Mutating a minibinder against a bacterial cupin domain-containing protein

The starting design is an 81-residue minibinder that lays two helices and an N-terminal loop across strands and loops of its target, a bacterial cupin domain-containing protein.

Target sequence: MVIKFGNGEKRPDGSVSYPIKDHQSLLRHVAYRIVTPNQPFGPHEHEGDELWYILKGKAIVNIGGKISEVEEKDLIICPSGVSHGMSSDSEVLWLCIG

Starting design: SLLASENLSDAELEERLERMQARVREHADARIEEIREEARRSGEPVDEEALREVAEGAREADAFNRTAYEYLLRENRARRQ

The two are predicted to dock like this:
Amino acid sequence: MVIKFGNGEKRPDGSVSYPIKDHQSLLRHVAYRIVTPNQPFGPHEHEGDELWYILKGKAIVNIGGKISEVEEKDLIICPSGVSHGMSSDSEVLWLCIG
Amino acid sequence: SLLASENLSDAELEERLERMQARVREHADARIEEIREEARRSGEPVDEEALREVAEGAREADAFNRTAYEYLLRENRARRQ
Repeated sequence: MVIKFGNGEKRPDGSVSYPIKDHQSLLRHVAYRIVTPNQPFGPHEHEGDELWYILKGKAIVNIGGKISEVEEKDLIICPSGVSHGMSSDSEVLWLCIG
Repeated sequence: SLLASENLSDAELEERLERMQARVREHADARIEEIREEARRSGEPVDEEALREVAEGAREADAFNRTAYEYLLRENRARRQ
């Protein structure tokens, strides 16, 4: 089964959620997301691990209070219950999987 | 280059935070003008909710970036001891 990007749920911030829930039970969500200087992501905190994969750009992430710089092809692990957020001075394209 | 990947001095960290703040303002101003131009072009009233969202995004970005700068400055102080 293939879920096309164009068939995802597009949100006002430009993100796209893939409708995965009726097809598997391992993951709660998969979304293509965009961070810009005026549209950071988070910080958020919730149950369930999350993985972030950088498709394009460079960003600052705050994971559990620790600041790190990330770039294209980096994988970020956001453990369950740990505060997590992302900001950048440019446009960042990324996948949010959890 | 972003804040965390370099051995930046306190002054360099402050300069980079200022640049990040300037980028937030630039992006916000561009979004505001786009919203106002759409209203002029369409003849509709300005989308006040969109303007509020730009302001909130800018506040969120400024808060995040300041927190990041404060963390990195503390790291610099720890390394000097």

On the binder's first helix, Met20, Arg23, Val24 and His27 meet the target loops around Pro37 and Asp89. The second helix runs from target Asn38 and Pro40 to target Ile67, with binder Phe64 resting on the strands and binder Asn65 hydrogen-bonding to target Ser87. Leu2, in the binder's N-terminal loop, reaches target Glu69.

All structures and effects on binding here are computed, and none has been tested experimentally. Each candidate carries mutations in the binder and is compared with the current lead, the best design up to that point.

1. Q: Binder Ala61 rests on target Pro40, and binder Phe64 covers target Asn62, Gly85, Met86 and Ser87. If we introduce A61N+F64Y, should we expect an improvement? A: No, expect a steep decline. The model finds no reliable placement for the binder. Both mutations add polar groups that may be costly to bury, but their effects cannot be separated.

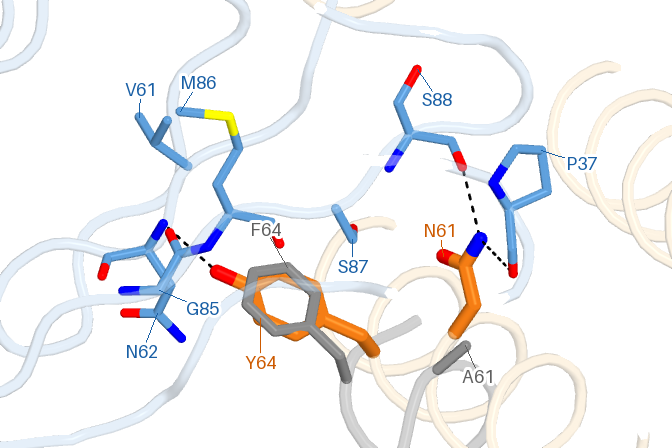
A61N+F64Y near target Asn62, Gly85, Met86 and Ser87, with old side chains in gray, new ones in orange and target residues in blue. Dashes in these pictures mark polar contacts in a single prediction; only those that persist from model to model count as bonds in the text.

2. Q: Binder Ala68 lies against target Ile67. How does A68E fare against the current lead? A: It is predicted to fare far worse, with no convincing bound arrangement. A likely reason is that glutamate pushes a larger, charged group against a hydrophobic side chain.

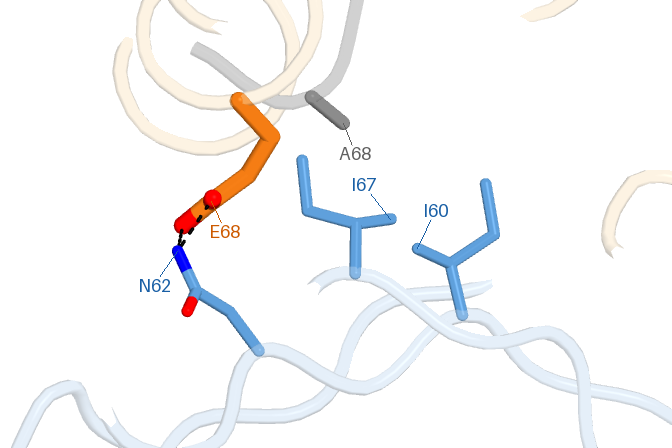
A68E beside target Ile60, Asn62 and Ile67.

3. Q: Binder Leu3 has no lasting contact, while binder His27 touches target Thr36, Pro37 and Asn38. Is L3I+H27R a downgrade? A: Yes, a large predicted downgrade, and the binder's position becomes uncertain. Replacing a compact ring with long, charged arginine at the interface is the likelier cause, though L3I cannot be cleared.

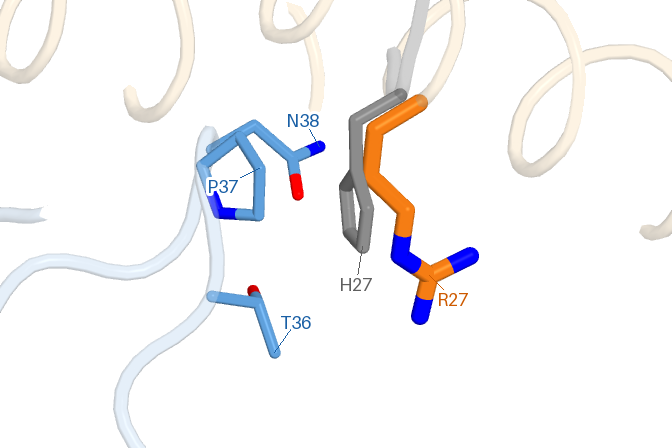
H27R beside target Thr36, Pro37 and Asn38.

4. Q: Binder Arg23 leans on target Pro37 and Asp89. Is R23F bad news for binding? A: Yes, predicted binding suffers badly, and no dependable complex emerges. Arginine offers a flexible stem for the proline and a positive charge near the aspartate, a combination that a rigid, neutral ring probably cannot replace.

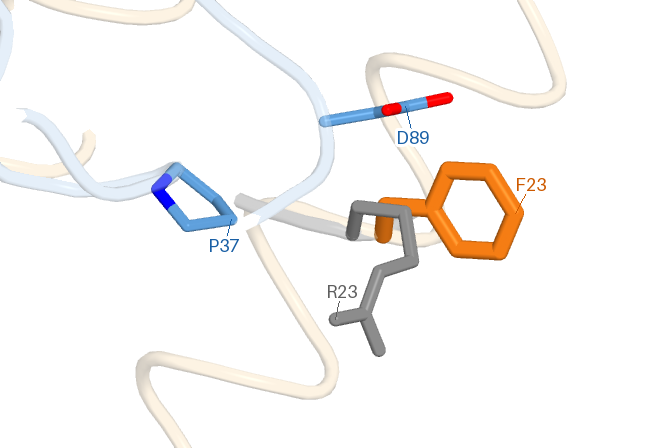
R23F with target Pro37 and Asp89.

5. Q: Binder His27 meets the target loop from Thr36 to Asn38, and binder Ala68 meets target Ile67. Should H27S+A68R improve the design? A: No, expect a sharp decline. The binder has no clear seat on the target. Serine may give up packing against the loop, while arginine, like glutamate before it, brings bulk and charge to position 68. Either could be responsible.

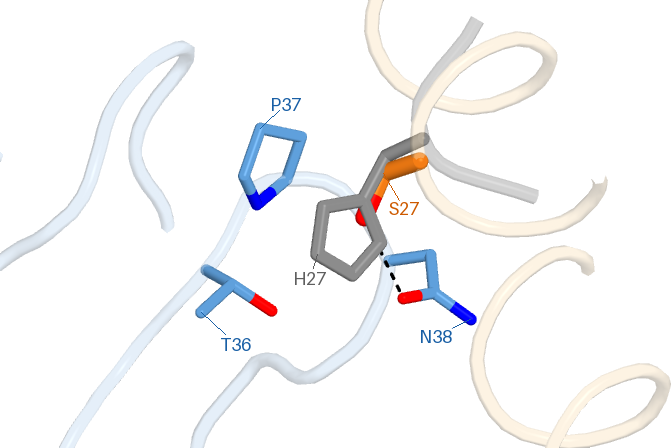
H27S with target Thr36, Pro37 and Asn38.

6. Q: Binder Leu2 touches target Glu69 and makes a backbone hydrogen bond to it, while binder Leu72 rests on target Ile67. How does L2F+L72Y compare? A: It fares better in the prediction and becomes the current lead. Phe2 spreads over target Lys58, Ala59, Ile60, Glu69, Ser88 and Asp89, and Tyr72 stays on target Ile67. Target Glu69 also gains backbone hydrogen bonds from binder Leu3 and Ala4 and a salt bridge with binder Arg16. A better-anchored loop or the broader ring at 72 could help, but this pair alone cannot assign the credit.

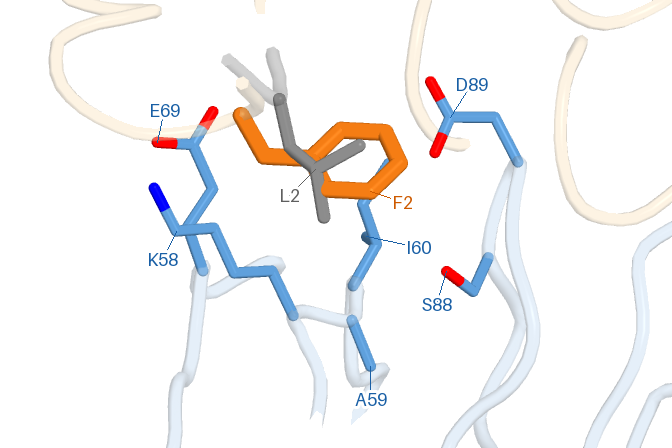
L2F among target Lys58, Ala59, Ile60, Glu69, Ser88 and Asp89.

7. Q: Binder Leu3 now lies against target Glu69 and makes a backbone hydrogen bond to it. Should L3N count as a downgrade? A: No, it is modelled as a lateral move and is not kept. Asn3 only grazes target Glu69, which suggests that this design does not depend heavily on the leucine's contacts.

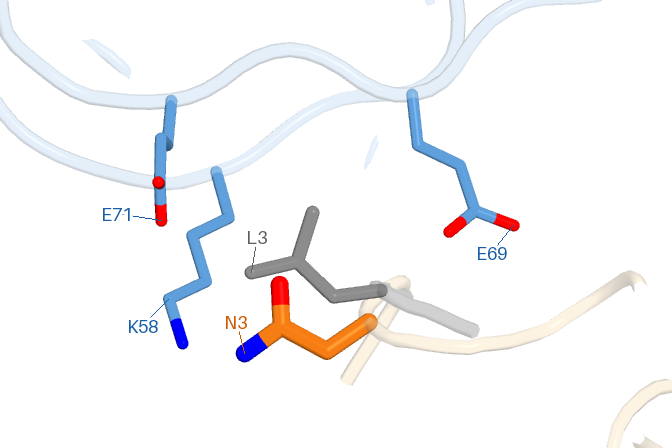
L3N near target Lys58, Glu69 and Glu71.

8. Q: Binder Glu60 just brushes target Pro40. Does E60R spell trouble for binding? A: No, the prediction is neutral, and the lead keeps Glu60. Arg60 settles on target Pro40 and hydrogen-bonds to the backbone of target Gly42, while binder Ala4 loses its bond to target Glu69. The changes may cancel, or contacts at this edge may be worth little.

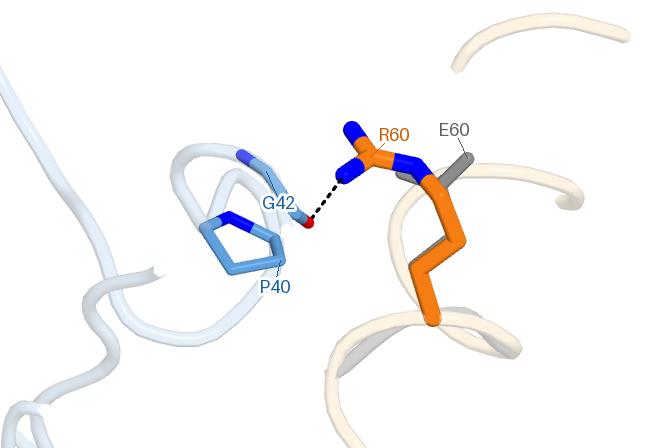
E60R with target Pro40 and Gly42.

9. Q: Binder Arg23 touches target Pro37 and hydrogen-bonds to the backbone of target Asp89. Binder Phe64 covers target Pro43, Ile60 to Asn62 and Gly85 to Ser87. Would R23K+F64P bring an improvement? A: No, expect a large decline, with no trustworthy docked structure. Lysine preserves the charge, so suspicion falls mainly on proline, which removes the aromatic ring and tends to break helices, though the pair does not isolate it.

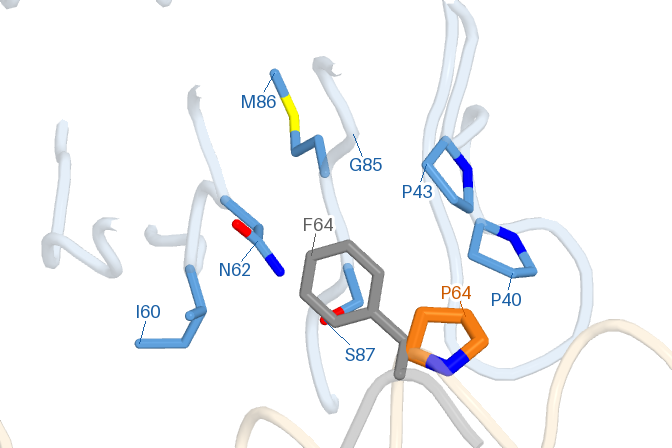
F64P among target Pro43, Ile60, Asn62 and Gly85 to Ser87.

10. Q: Binder Phe2 touches target Lys58, Ala59, Ile60, Glu69, Ser88 and Asp89. How does the reversion F2L fare? A: It is predicted to fare better and becomes the current lead. Leu2 contacts target Ala59, Ile60, Glu69 and Asp89 and regains its backbone bond to Glu69, while binder Leu3 reaches target Ile60. Target Glu69 loses a hydrogen bond from binder Ser5 and the salt bridge with binder Arg16. The smaller leucine may let the loop sit more comfortably. Only L72Y now separates the lead from the start, so that mutation is a predicted gain by itself.

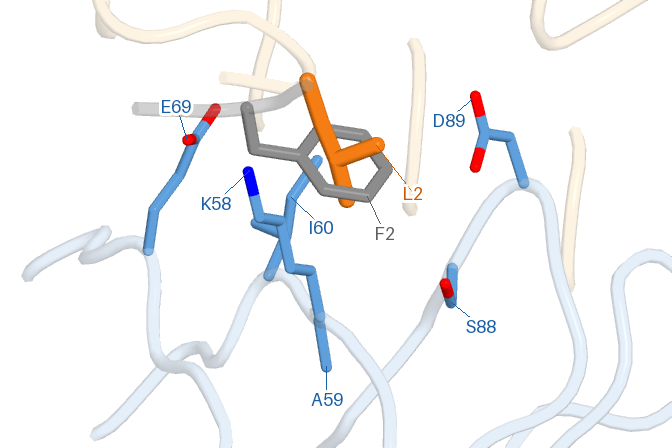
F2L among target Ala59, Ile60, Glu69 and Asp89.

11. Q: Binder Val54 scarcely reaches target Asn38, and binder Ala68 sits on target Ile67. Is V54Q+A68I a step down? A: Yes, a computed downgrade. Gln54 hydrogen-bonds to target Asn38, which binder Ala61 now also touches, and Ile68 contacts target Ile60 and Ile67. However, binder Phe64 loses target Ile60, and binder Met20 loses target Asp89. Extra bulk at 68 may displace existing packing, although Gln54 could share the blame.

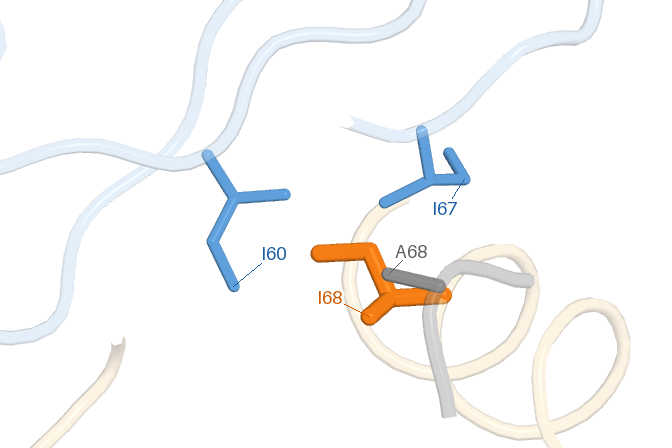
A68I with target Ile60 and Ile67.

12. Q: Binder Gly57 skims target Asn38 and Pro40. Is G57N bad news? A: Yes, binding is expected to suffer. Asn57 makes only glancing contact with target Asn38, Gln39 and Pro40. Binder Ser5 and Arg16 regain their links to target Glu69, while binder Leu3 leaves target Ile60. Glycine may allow a close approach to the target loop that a side chain hinders.

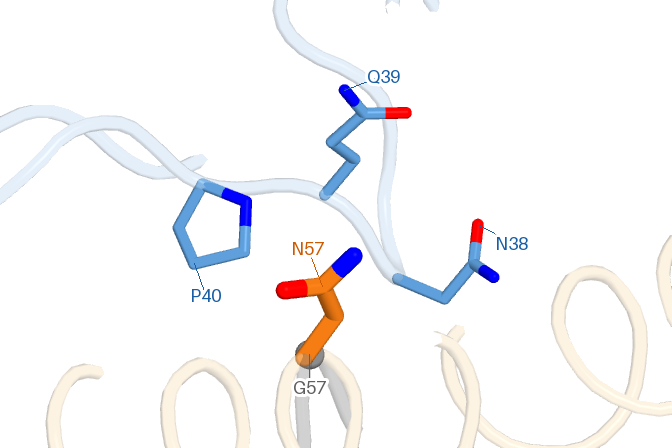
G57N facing target Asn38, Gln39 and Pro40.

13. Q: Binder Tyr71 lies across target Lys66 and Ile67. Should we expect Y71V to help? A: No, expect a decline. Val71 still touches target Ile67 but loses Lys66. The short, branched side chain probably cannot cover the same surface, and valine is also less suited to a helix.

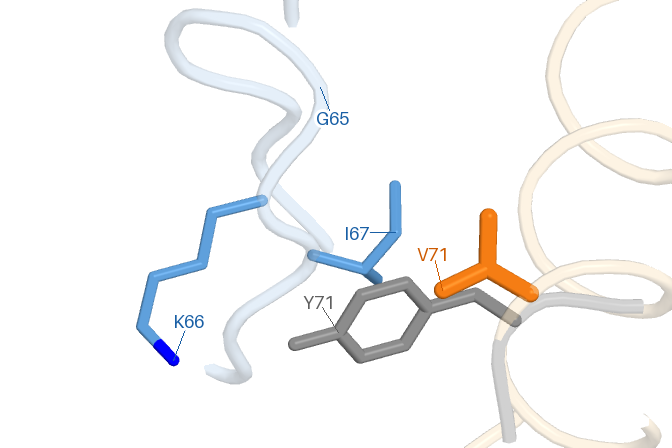
Y71V beside target Gly65, Lys66 and Ile67.

14. Q: Binder Ala28 rests on target Asn38, and binder Gly57 lightly touches target Asn38 and Pro40. How does A28V+G57A measure up? A: It fares far worse in the model. Val28, though larger, hardly meets target Asn38, and Ala57 only brushes target Asn38 to Pro40. The binder's N-terminal contacts shift too, with Leu2 gaining target Lys58 and Ser88 and Leu3 losing target Ile60. Both mutations add bulk near one target loop, so crowding by either is plausible.

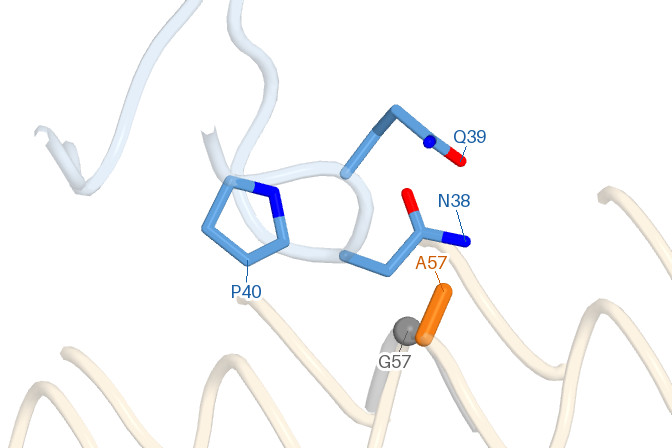
G57A facing target Asn38, Gln39 and Pro40.

15. Q: Binder Gly57 borders target Asn38 and Pro40, and binder Ala61 sits on that proline. Should G57P+A61M be considered a downgrade? A: Yes, a severe one by prediction, leaving no well-defined complex. Proline may distort the second helix, and methionine may overfill the space that alanine occupies.

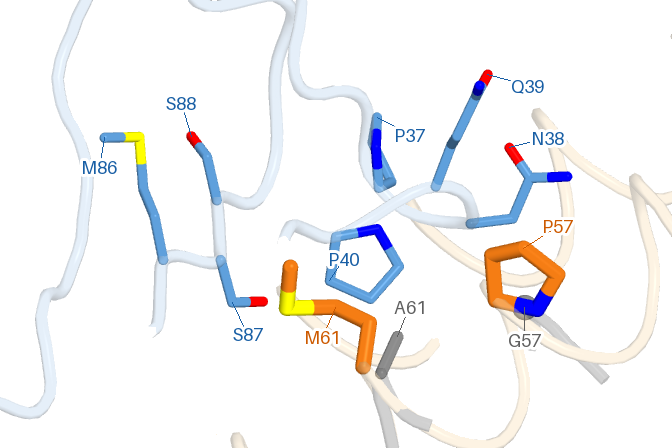
G57P+A61M laid onto the earlier design's pose, near target Pro37 to Pro40 and Met86 to Ser88.

16. Q: Binder Phe64 spans target Pro43, Ile60 to Asn62 and Gly85 to Ser87. Does F64K hurt binding? A: Yes, predicted binding drops steeply, and the binder cannot be placed with confidence. This single mutation isolates position 64. A flat, nonpolar ring probably suits these strands in a way that slender, charged lysine does not.

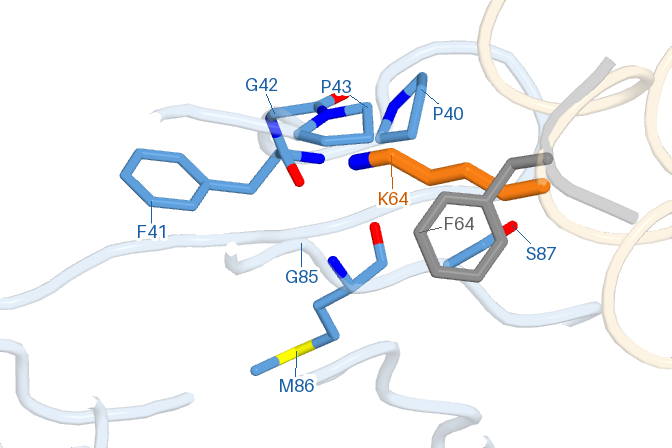
F64K laid onto the earlier design's pose, near target Pro40 to Pro43 and Gly85 to Ser87.

17. Q: Binder Gly57 grazes target Asn38 and Pro40, while binder Tyr72 lies on target Ile67 and hydrogen-bonds to its backbone. Should G57F+Y72T improve matters? A: No, expect a large decline. Phe57 contacts target Gln39, but Thr72 loses the hydrogen bond and keeps only faint contact with target Ile67. Both the added bulk at 57 and the lost reach at 72 may contribute.

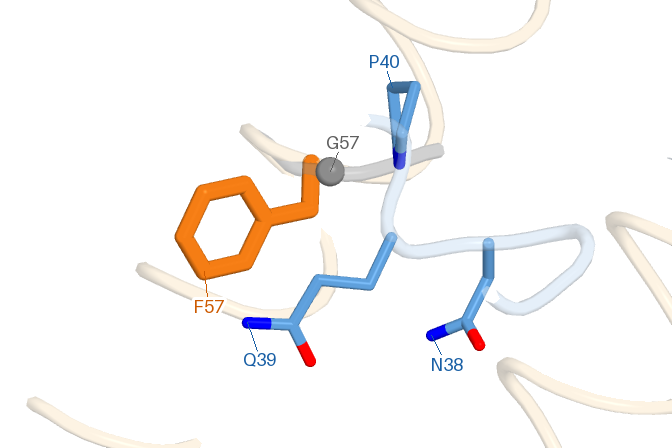
G57F with target Asn38, Gln39 and Pro40.

18. Q: Binder Ala4 touches target Glu69 and makes a backbone hydrogen bond to it. How does A4S fare? A: It is predicted to fare worse. Ser4 keeps the bond but loses the packing. Binder Ser5 and Arg16 gain polar links to target Glu69, while binder Leu3 loses target Ile60. As with G57N, those links apparently do not make up for lost nonpolar contact.

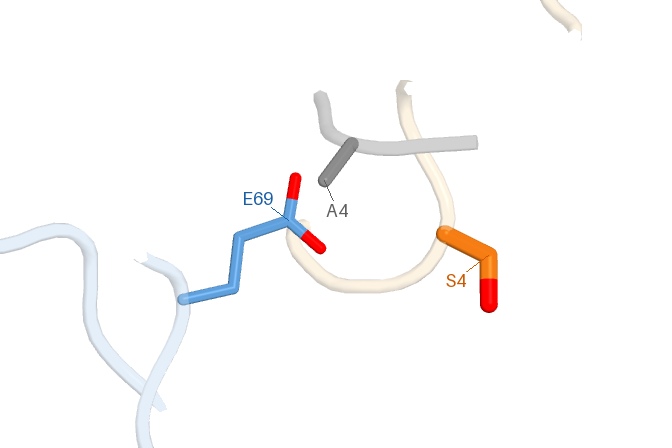
A4S beside target Glu69.

19. Q: Binder Ser5 and Glu6 lie in the N-terminal loop, with no persistent target contact. Is S5D+E6P a downgrade? A: No, it is a predicted upgrade and becomes the current lead. Neither Asp5 nor Pro6 holds on to the target, although binder Ala68 gains contact with target Ile60. The contacts do not readily explain the result. Proline might stiffen the loop in a useful shape, but neither mutation is tested alone.

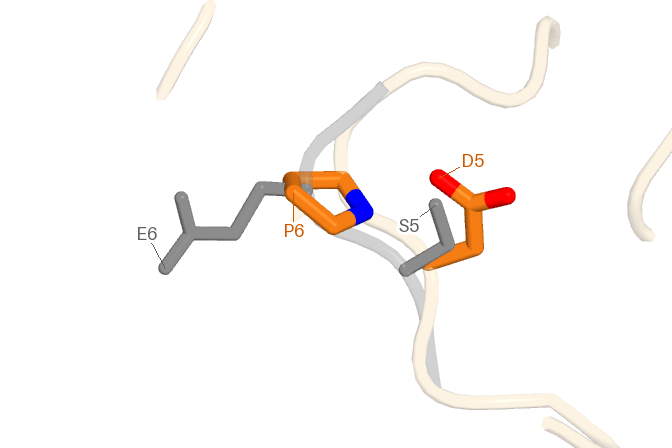
S5D+E6P, with no target residue close enough to be drawn.

The best design overall is candidate 19, which carries S5D+E6P+L72Y relative to the start. It is predicted to be far better than the starting design, and its interface is modelled with confidence.

Final design: SLLADPNLSDAELEERLERMQARVREHADARIEEIREEARRSGEPVDEEALREVAEGAREADAFNRTAYEYYLRENRARRQ

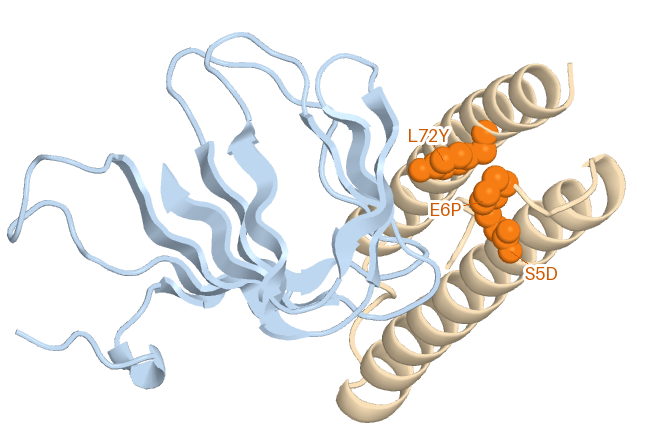
The whole final complex, with the target in pale blue, the binder in pale orange and side chains that differ from the start as orange spheres.

For this target, the predictions favor aromatic side chains along the binder's second helix. Phe64 covers the target strands at Ile60 to Asn62 and Gly85 to Ser87, while Tyr71 and Tyr72 rest on target Ile67. Binder Asn65 hydrogen-bonds to target Ser87, though no candidate varies it. On the first helix, the predictions favor Arg23 against target Pro37 and Asp89 and, less certainly, His27 against target Pro37 and Asn38. In the binder's N-terminal loop, they favor leucine at 2 and alanine at 4, with backbone hydrogen bonds to target Glu69, followed by the Asp5 and Pro6 pair.

They also favor staying small where the binder approaches closely: glycine at 57 and alanine at 68, and probably alanine at 28 and 61, which change only in paired mutations. They weigh against charge at 64 or 68, shortening the tyrosines and, tentatively, proline within the second helix. Extra hydrogen bonds or salt bridges bring no reliable predicted gain, especially when existing packing is lost along the way.